Student: The target is a transcriptional regulator from Burkholderiales, possibly just one domain of it.

Target sequence: MQAPANGPSSGGLPDLYAEPGHLIRRAHQTAVAVFYEVQGRQVTPVQYAILRALFEHPGIDQVTLAGLVDLDTSTAADIAVRLEQKGWIVRERLPRRQRSLFLTEDGRGVLLAMLQRADAMSRQLLQPLEADEQAELMRLLRKFLRWPSQTEAALRDNP

Starting 72-residue minibinder: GDEELNALLPFLYELADEHPEAEKVIADVIDELETNGKSTEGRLAVLRAASEKLDDHPEFKKIVDDFIKVAE

The predicted pose of the binder on its target:
């Protein structure tokens, strides 16, 4: 291996657990496993994020949605078509907007059932940490991710 | 190429609908593509990993492998 990424502080190979990219990959794998254990496989984690975004911001367009969930616009469009096929969202053309996205009654029902399990999901994911550590992890994650995103900040300023 | 990779998610959604026995097997692939499908290289890496998980489903493995060949 010829990867001197962390420099020569110890004179040996860097510990893999000292690499934040590896830790983040393992944390993501854990989060996905917990999601499926608690919520089942009817709705993927990304689809859930989209349903949440439309619940909180009804009527946004696909470009805004893609920004909220950090997807390229073509992937976001493919997923929106899938959710419309399942009867969970509708896309409406308005005079000044290309396509405004809304949850259907069925989509709202699916999301609300999942929201009833959201606290259990978060507790299971963060269970190894004490309450003050959980709060600090969330603070640091938001700081690392520069949350809220530019898209979310714009939506909060123009409710 | 890029045209084939752009059709990948719709293709996998259709496969899941047509073959309910495949849905659980490819759900993880769909999730990874929904999450990480921003680049051609990322999508190909996901497909190659998925092909390795499909050894017990040779019909679906062949479909995925054929798609990889066309998309390369």
């Amino acid at each position: 291996m010829q990867a001197p990424a962390n420099g020569p502080s110890s004179g040996g190979l860097p510990d893999l657990y000292a690499e934040p990219g590896h830790l983040i990959r393992r944390a993501h794998q854990t989060a996905v496993a917990v999601f499926y254990e608690v919520q089942g496989r009817q709705v993927t984690p990304v689809q859930y994020a989209i349903l949440r975004a439309l619940f909180e911001h009804p009527g946004i367009d696909q470009v805004t949605l893609a920004g909220l969930v950090d997807l390229d616009t073509s992937t976001a469009a493919d997923i929106a078509v899938r959710l419309e096929q399942k009867g969970w969202i509708v896309r409406e053309r308005l005079p000044r907007r290309q396509r405004s996205l809304f949850l259907t009654e069925d989509g709202r029902g699916v999301l609300l059932a999942m929201l009833q399990r959201a606290d259990a999901m978060s507790r299971q994911l963060l269970q190894p940490l004490e309450a003050d550590e959980q709060a600090e992890l969330m603070r640091l994650l938001r700081k690392f991710l520069r949350w809220p995103s530019q898209t979310e900040a714009a939506l909060r300023d123009n409710p | 190429g890029d045209e084939e990779l752009n059709a990948l998610l719709p293709f996998l959604y259709e496969l899941a609908d047509e073959h309910p026995e495949a849905e659980k097997v490819i759900a993880d692939v769909i999730d990874e593509l929904e999450t990480n499908g921003k680049s051609t290289e990322g999508r190909l890496a996901v497909l190659r990993a998925a092909s390795e998980k499909l050894d017990d489903h040779p019909e679906f493995k062949k479909i995925v492998d054929d798609f990889i060949k066309v998309a390369e």

Where does the binder sit?

Tutor: On a largely helical site, where target P45, V46 and I79 offer nonpolar surface, target R41 and R82 positive charge, and target D70, D72 and D78 negative charge. Every structure and binding outcome here is computed rather than measured.

Student: What would you expect from the binder mutations P to L at position 10, K to R at position 24 and E to D at position 34?

Tutor: Much weaker predicted binding, with no reliable pose. Binder E34, in helix 2, hydrogen-bonds to target T44 and Q47. Shorter aspartate may not reach them, though the other mutations could also be responsible.

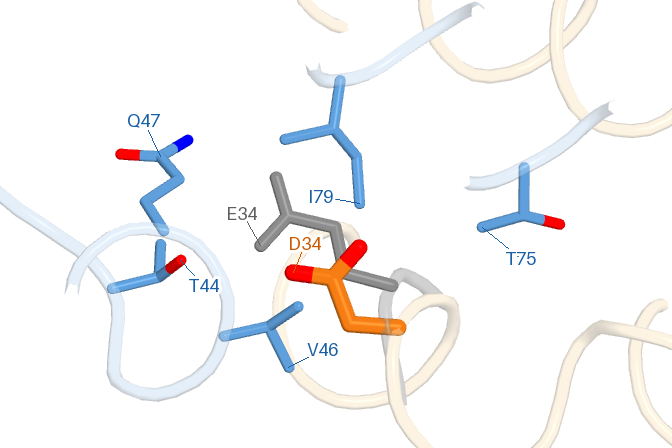
E to D at position 34 near target T44, V46 and Q47, with the old side chain gray, the new orange and target residues blue. Only one of the repeated predictions is pictured each time, with dashes for its possible hydrogen bonds; the description keeps to bonds found in a majority of the models.

Student: Does Y to W at position 13 lose or gain affinity?

Tutor: It loses a great deal of predicted affinity. Binder Y13, in helix 1, rests against target R82. The tryptophan design has no dependable placement, perhaps because the larger ring fits poorly.

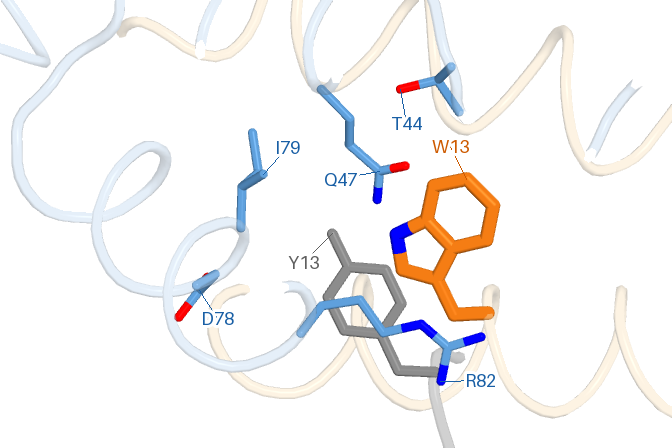
Y to W at position 13, near target D78, I79 and R82.

Student: Is binding diminished by D to E at position 31 with K to R at position 38?

Tutor: No, it is predicted to be enhanced. The longer binder E31 keeps target P45 and reaches target V32. In the binder's loop, R38 retains the hydrogen bond to target D70's backbone, while the salt bridge moves from target D70 to D72. Either mutation could help, and this design becomes the current lead.

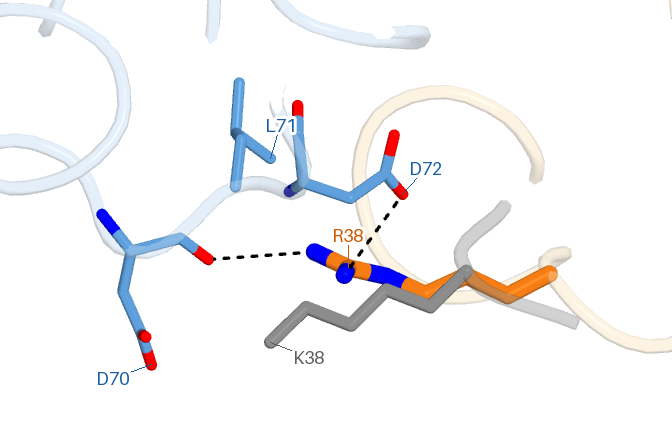
K to R at position 38, beside target D70, L71 and D72.

Student: Would K to N at position 24, E to D at position 31 and R to K at position 38 mature affinity?

Tutor: No, predicted affinity erodes sharply, and the pose becomes uncertain. This reverses both adopted mutations and changes a neighbor of target R41, so the causes are entangled.

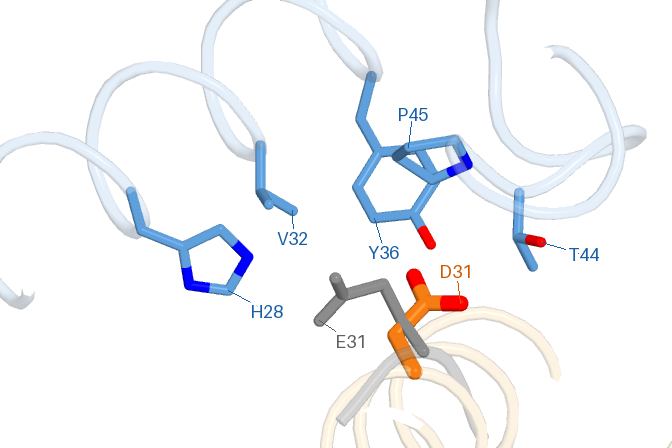
E to D at position 31, near target V32 and P45.

Student: Is L to R at position 9 with E to Q at position 23 worth pursuing?

Tutor: No, modelled binding is far worse, without a convincing pose. Binder L9 grazes target T75, D78 and I79, and binder E23 grazes target R41. Such light contacts hardly explain the loss.

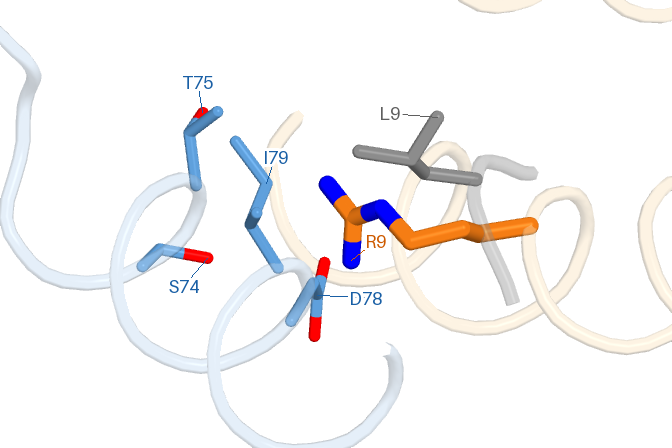
L to R at position 9, near target T75, D78 and I79.

Student: What should E to Q at position 23, K to E at position 24 and E to Y at position 31 do to binding?

Tutor: Weaken it, the prediction says. Binder Q23 still skims target R41, binder E24 replaces a like-charge pairing with a salt bridge to that arginine, and binder Y31 packs more widely and hydrogen-bonds to target H28. These attractive contacts leave the decline unexplained.

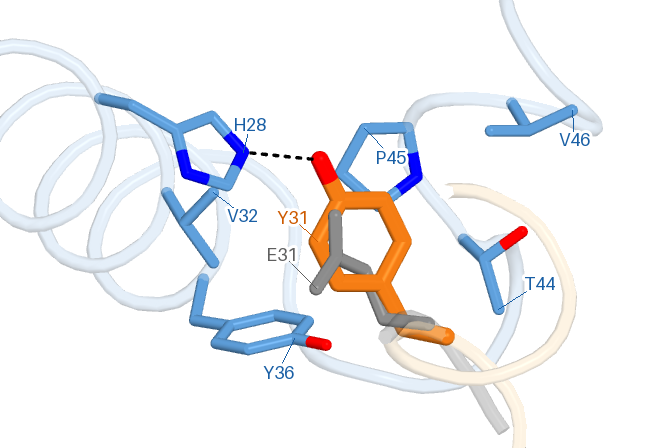
E to Y at position 31, near target H28, V32 and P45.

Student: Does affinity rise or fall with just E to Q at position 23 and E to Y at position 31?

Tutor: Predicted affinity falls far below the current lead's, and no clear pose emerges. The previous design differs only by having binder E24 and suffers less, suggesting that glutamate suits target R41 better than lysine does.

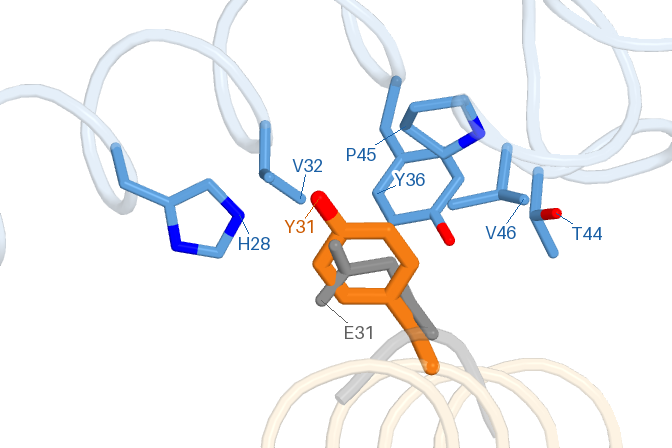
E to Y at position 31, overlaid on the earlier pose near target H28, V32 and P45.

Student: Does E to Q at position 23 alone diminish binding?

Tutor: Yes, predicted binding is greatly diminished, with no trustworthy pose. Binder E23 only brushes target R41, but its charge may offset binder K24 beside that arginine.

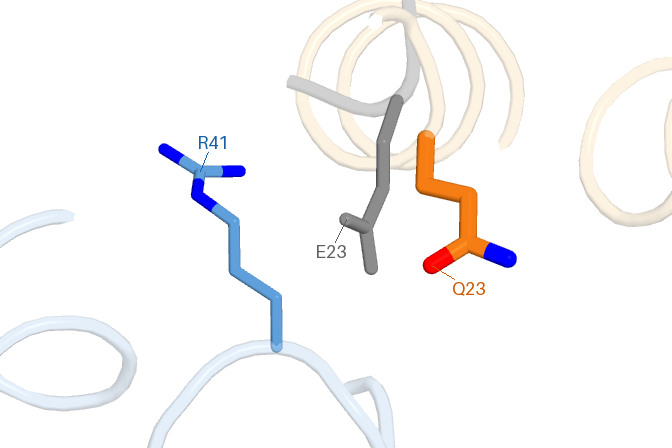
E to Q at position 23, near target R41.

Student: Would E to Q at position 23, K to E at position 24 and N to V at position 36 count as affinity maturation?

Tutor: Yes, computed affinity improves, and all three enter the current lead. Binder E24 lies against target R41, plausibly relieving the lysine's repulsion. Binder Q23 makes no lasting contact, nor does position 36 before or after, though an indirect contribution from valine remains possible.

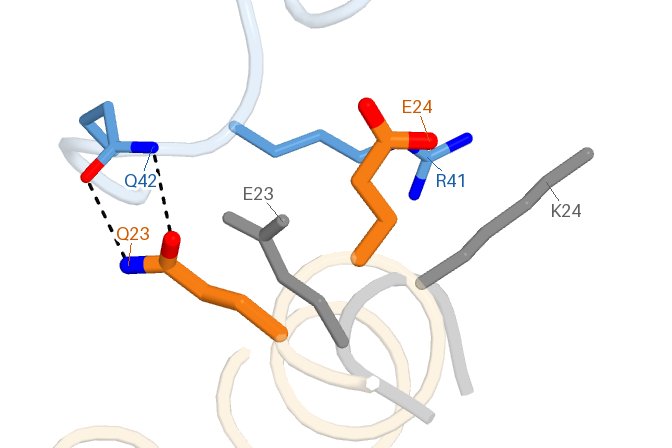
K to E at position 24 and E to Q at position 23, near target R41 and Q42.

Student: Is D to G at position 28 with E to Y at position 31 worth taking further?

Tutor: No, it is predicted to bind far worse. Binder D28's salt bridge to target R41 disappears, and glycine may also loosen helix 2. At binder position 31, tyrosine trades contact with target Y36 for target V46.

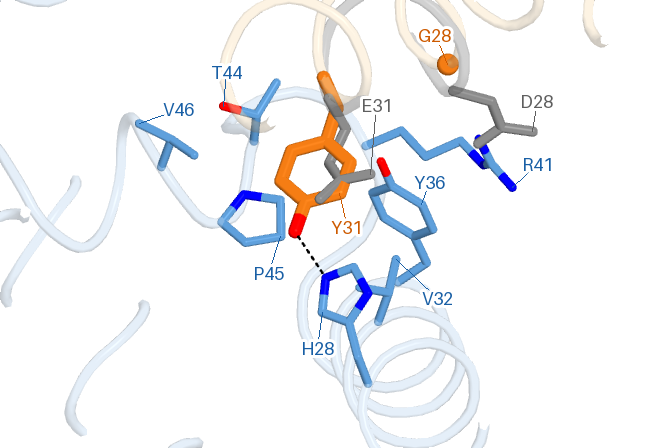
D to G at position 28 and E to Y at position 31, near target V32, R41 and P45.

Student: What do you expect of Y to H at position 13, E to K at position 24 and D to R at position 28?

Tutor: A large predicted weakening, with no settled pose. Two positive side chains replace the acids beside target R41, probably repelling it, while histidine may cover target R82 less well than tyrosine.

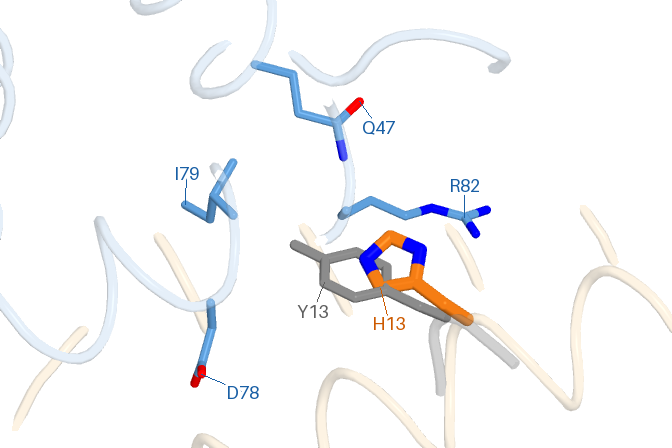
Y to H at position 13, near target D78, I79 and R82.

Student: Does T to I at position 35 gain or lose affinity?

Tutor: It loses heavily in the prediction, and the binder cannot be placed reliably. Binder T35, in helix 2, only skims target H28 and V46, so the contacts offer no clear reason.

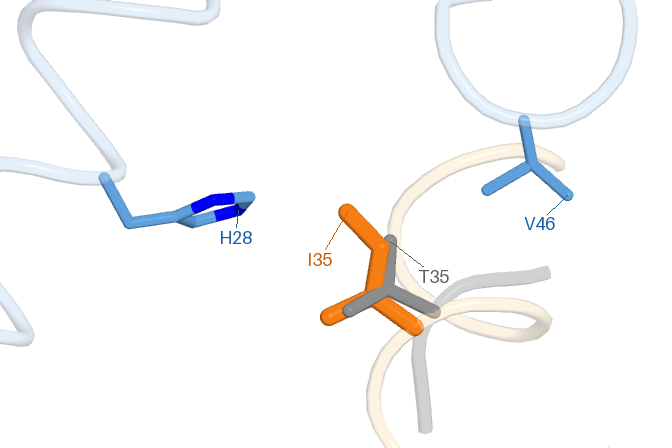
T to I at position 35, near target H28 and V46.

Student: Is binding diminished by A to Q at position 27?

Tutor: No, modelled binding is enhanced, making this the current lead. Binder A27 scarcely reaches target Y36 and R41, whereas the longer, polar glutamine hydrogen-bonds to that arginine and its backbone, probably anchoring helix 2. Binder E24 and R38 gain backbone hydrogen bonds with target R41 and T75, respectively. Binder L9 settles against target D78, while binder E31 leaves target Y36.

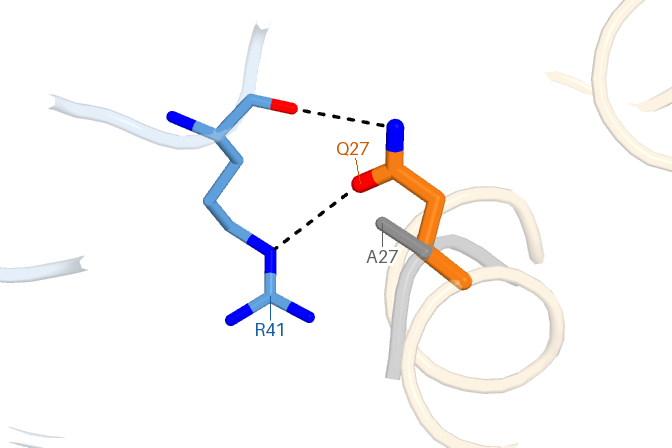
A to Q at position 27, beside target R41.

Student: Would E to P at position 24, E to R at position 31 and R to Q at position 38 mature affinity?

Tutor: No, computed affinity erodes severely, leaving the pose unresolved. Proline may distort helix 2 beside target R41, and the other mutations could disturb contacts with target V32, P45 and D72.

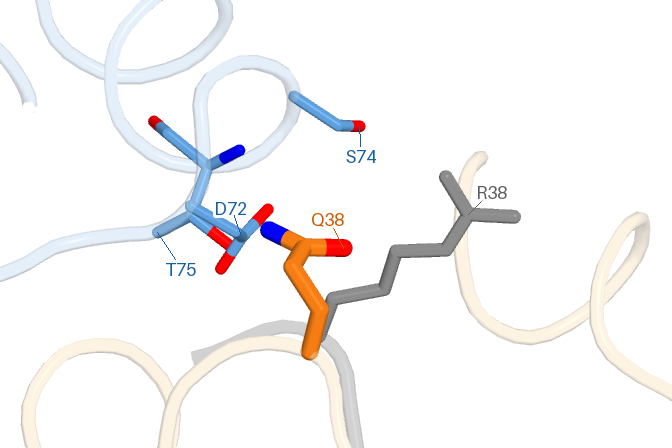
R to Q at position 38, near target D72, S74 and T75.

Student: Is D to W at position 28 with R to L at position 38 worth pursuing?

Tutor: No, expected binding is much poorer, with no credible pose. Tryptophan cannot replace the salt bridge to target R41, and leucine may suit the polar patch around target D72 and T75 less well than arginine.

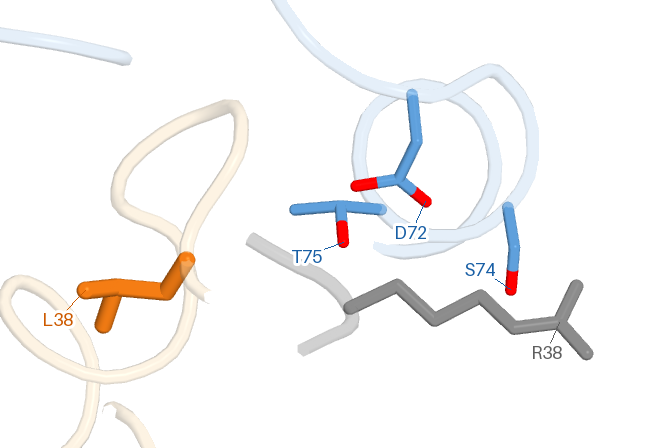
R to L at position 38, near target D72, S74 and T75.

Student: How should P to R at position 10 with D to Q at position 28 affect binding?

Tutor: It is predicted to weaken greatly. Binder R10 adds a salt bridge to target D78 and touches target V81, but neutral binder Q28 loses the bridge to target R41. Binder E24's backbone hydrogen bond and binder L9's packing also vanish. Apparently the new bridge cannot compensate.

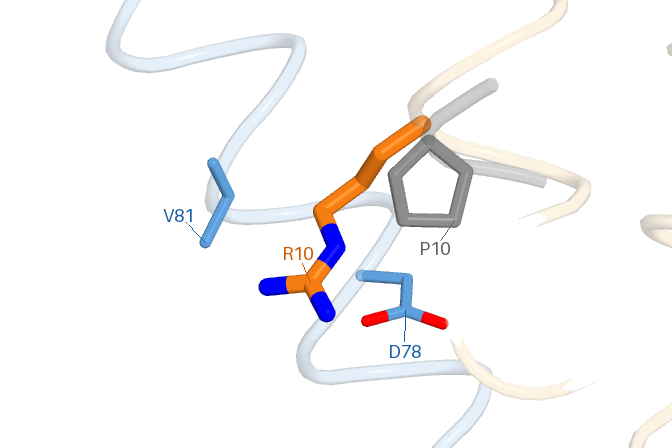
P to R at position 10, beside target D78 and V81.

Student: Does D to Y at position 17 lose or gain affinity?

Tutor: Predicted affinity drops steeply, and no firm pose remains. Binder D17, in helix 1, forms a salt bridge with target R82 that uncharged tyrosine cannot make, which likely explains the drop.

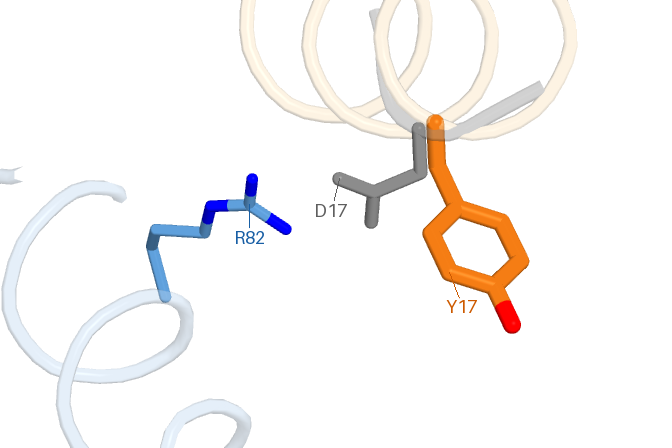
D to Y at position 17, near target R82.

Student: Which design is best overall?

Tutor: The current lead, predicted to bind far better than the start, with a confidently modelled interface. It carries Q23, E24, Q27, E31, V36 and R38.

Final sequence: GDEELNALLPFLYELADEHPEAQEVIQDVIEELETVGRSTEGRLAVLRAASEKLDDHPEFKKIVDDFIKVAE

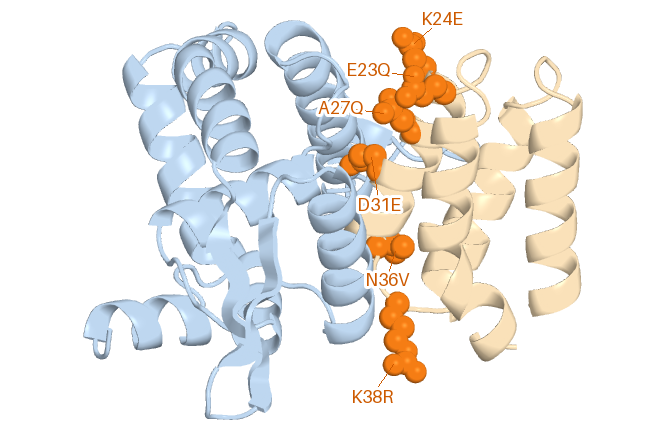
The final complex, with the target pale blue, the binder pale orange and side chains that differ from the start as orange spheres.

Student: What does this target want from a binder?

Tutor: The predictions favor acidic and polar side chains around target R41, supplied by binder E24, Q27 and D28. Further along helix 2, they favor glutamates: binder E31 against target V32 and P45, and binder E34 hydrogen-bonding to target T44 and Q47. Binder Y13 and D17 give target R82 a ring and an opposite charge, binder L9 and P10 pack against target D78, and binder R38 meets target D72 and T75.

They disfavor tryptophan at binder position 13, tyrosine at 17, isoleucine at 35, and glutamine at 23 while K24 remains. Positive charge near target R41, replacing binder D28 and tyrosine at binder position 31 also look unfavorable, though that evidence comes from combined mutations.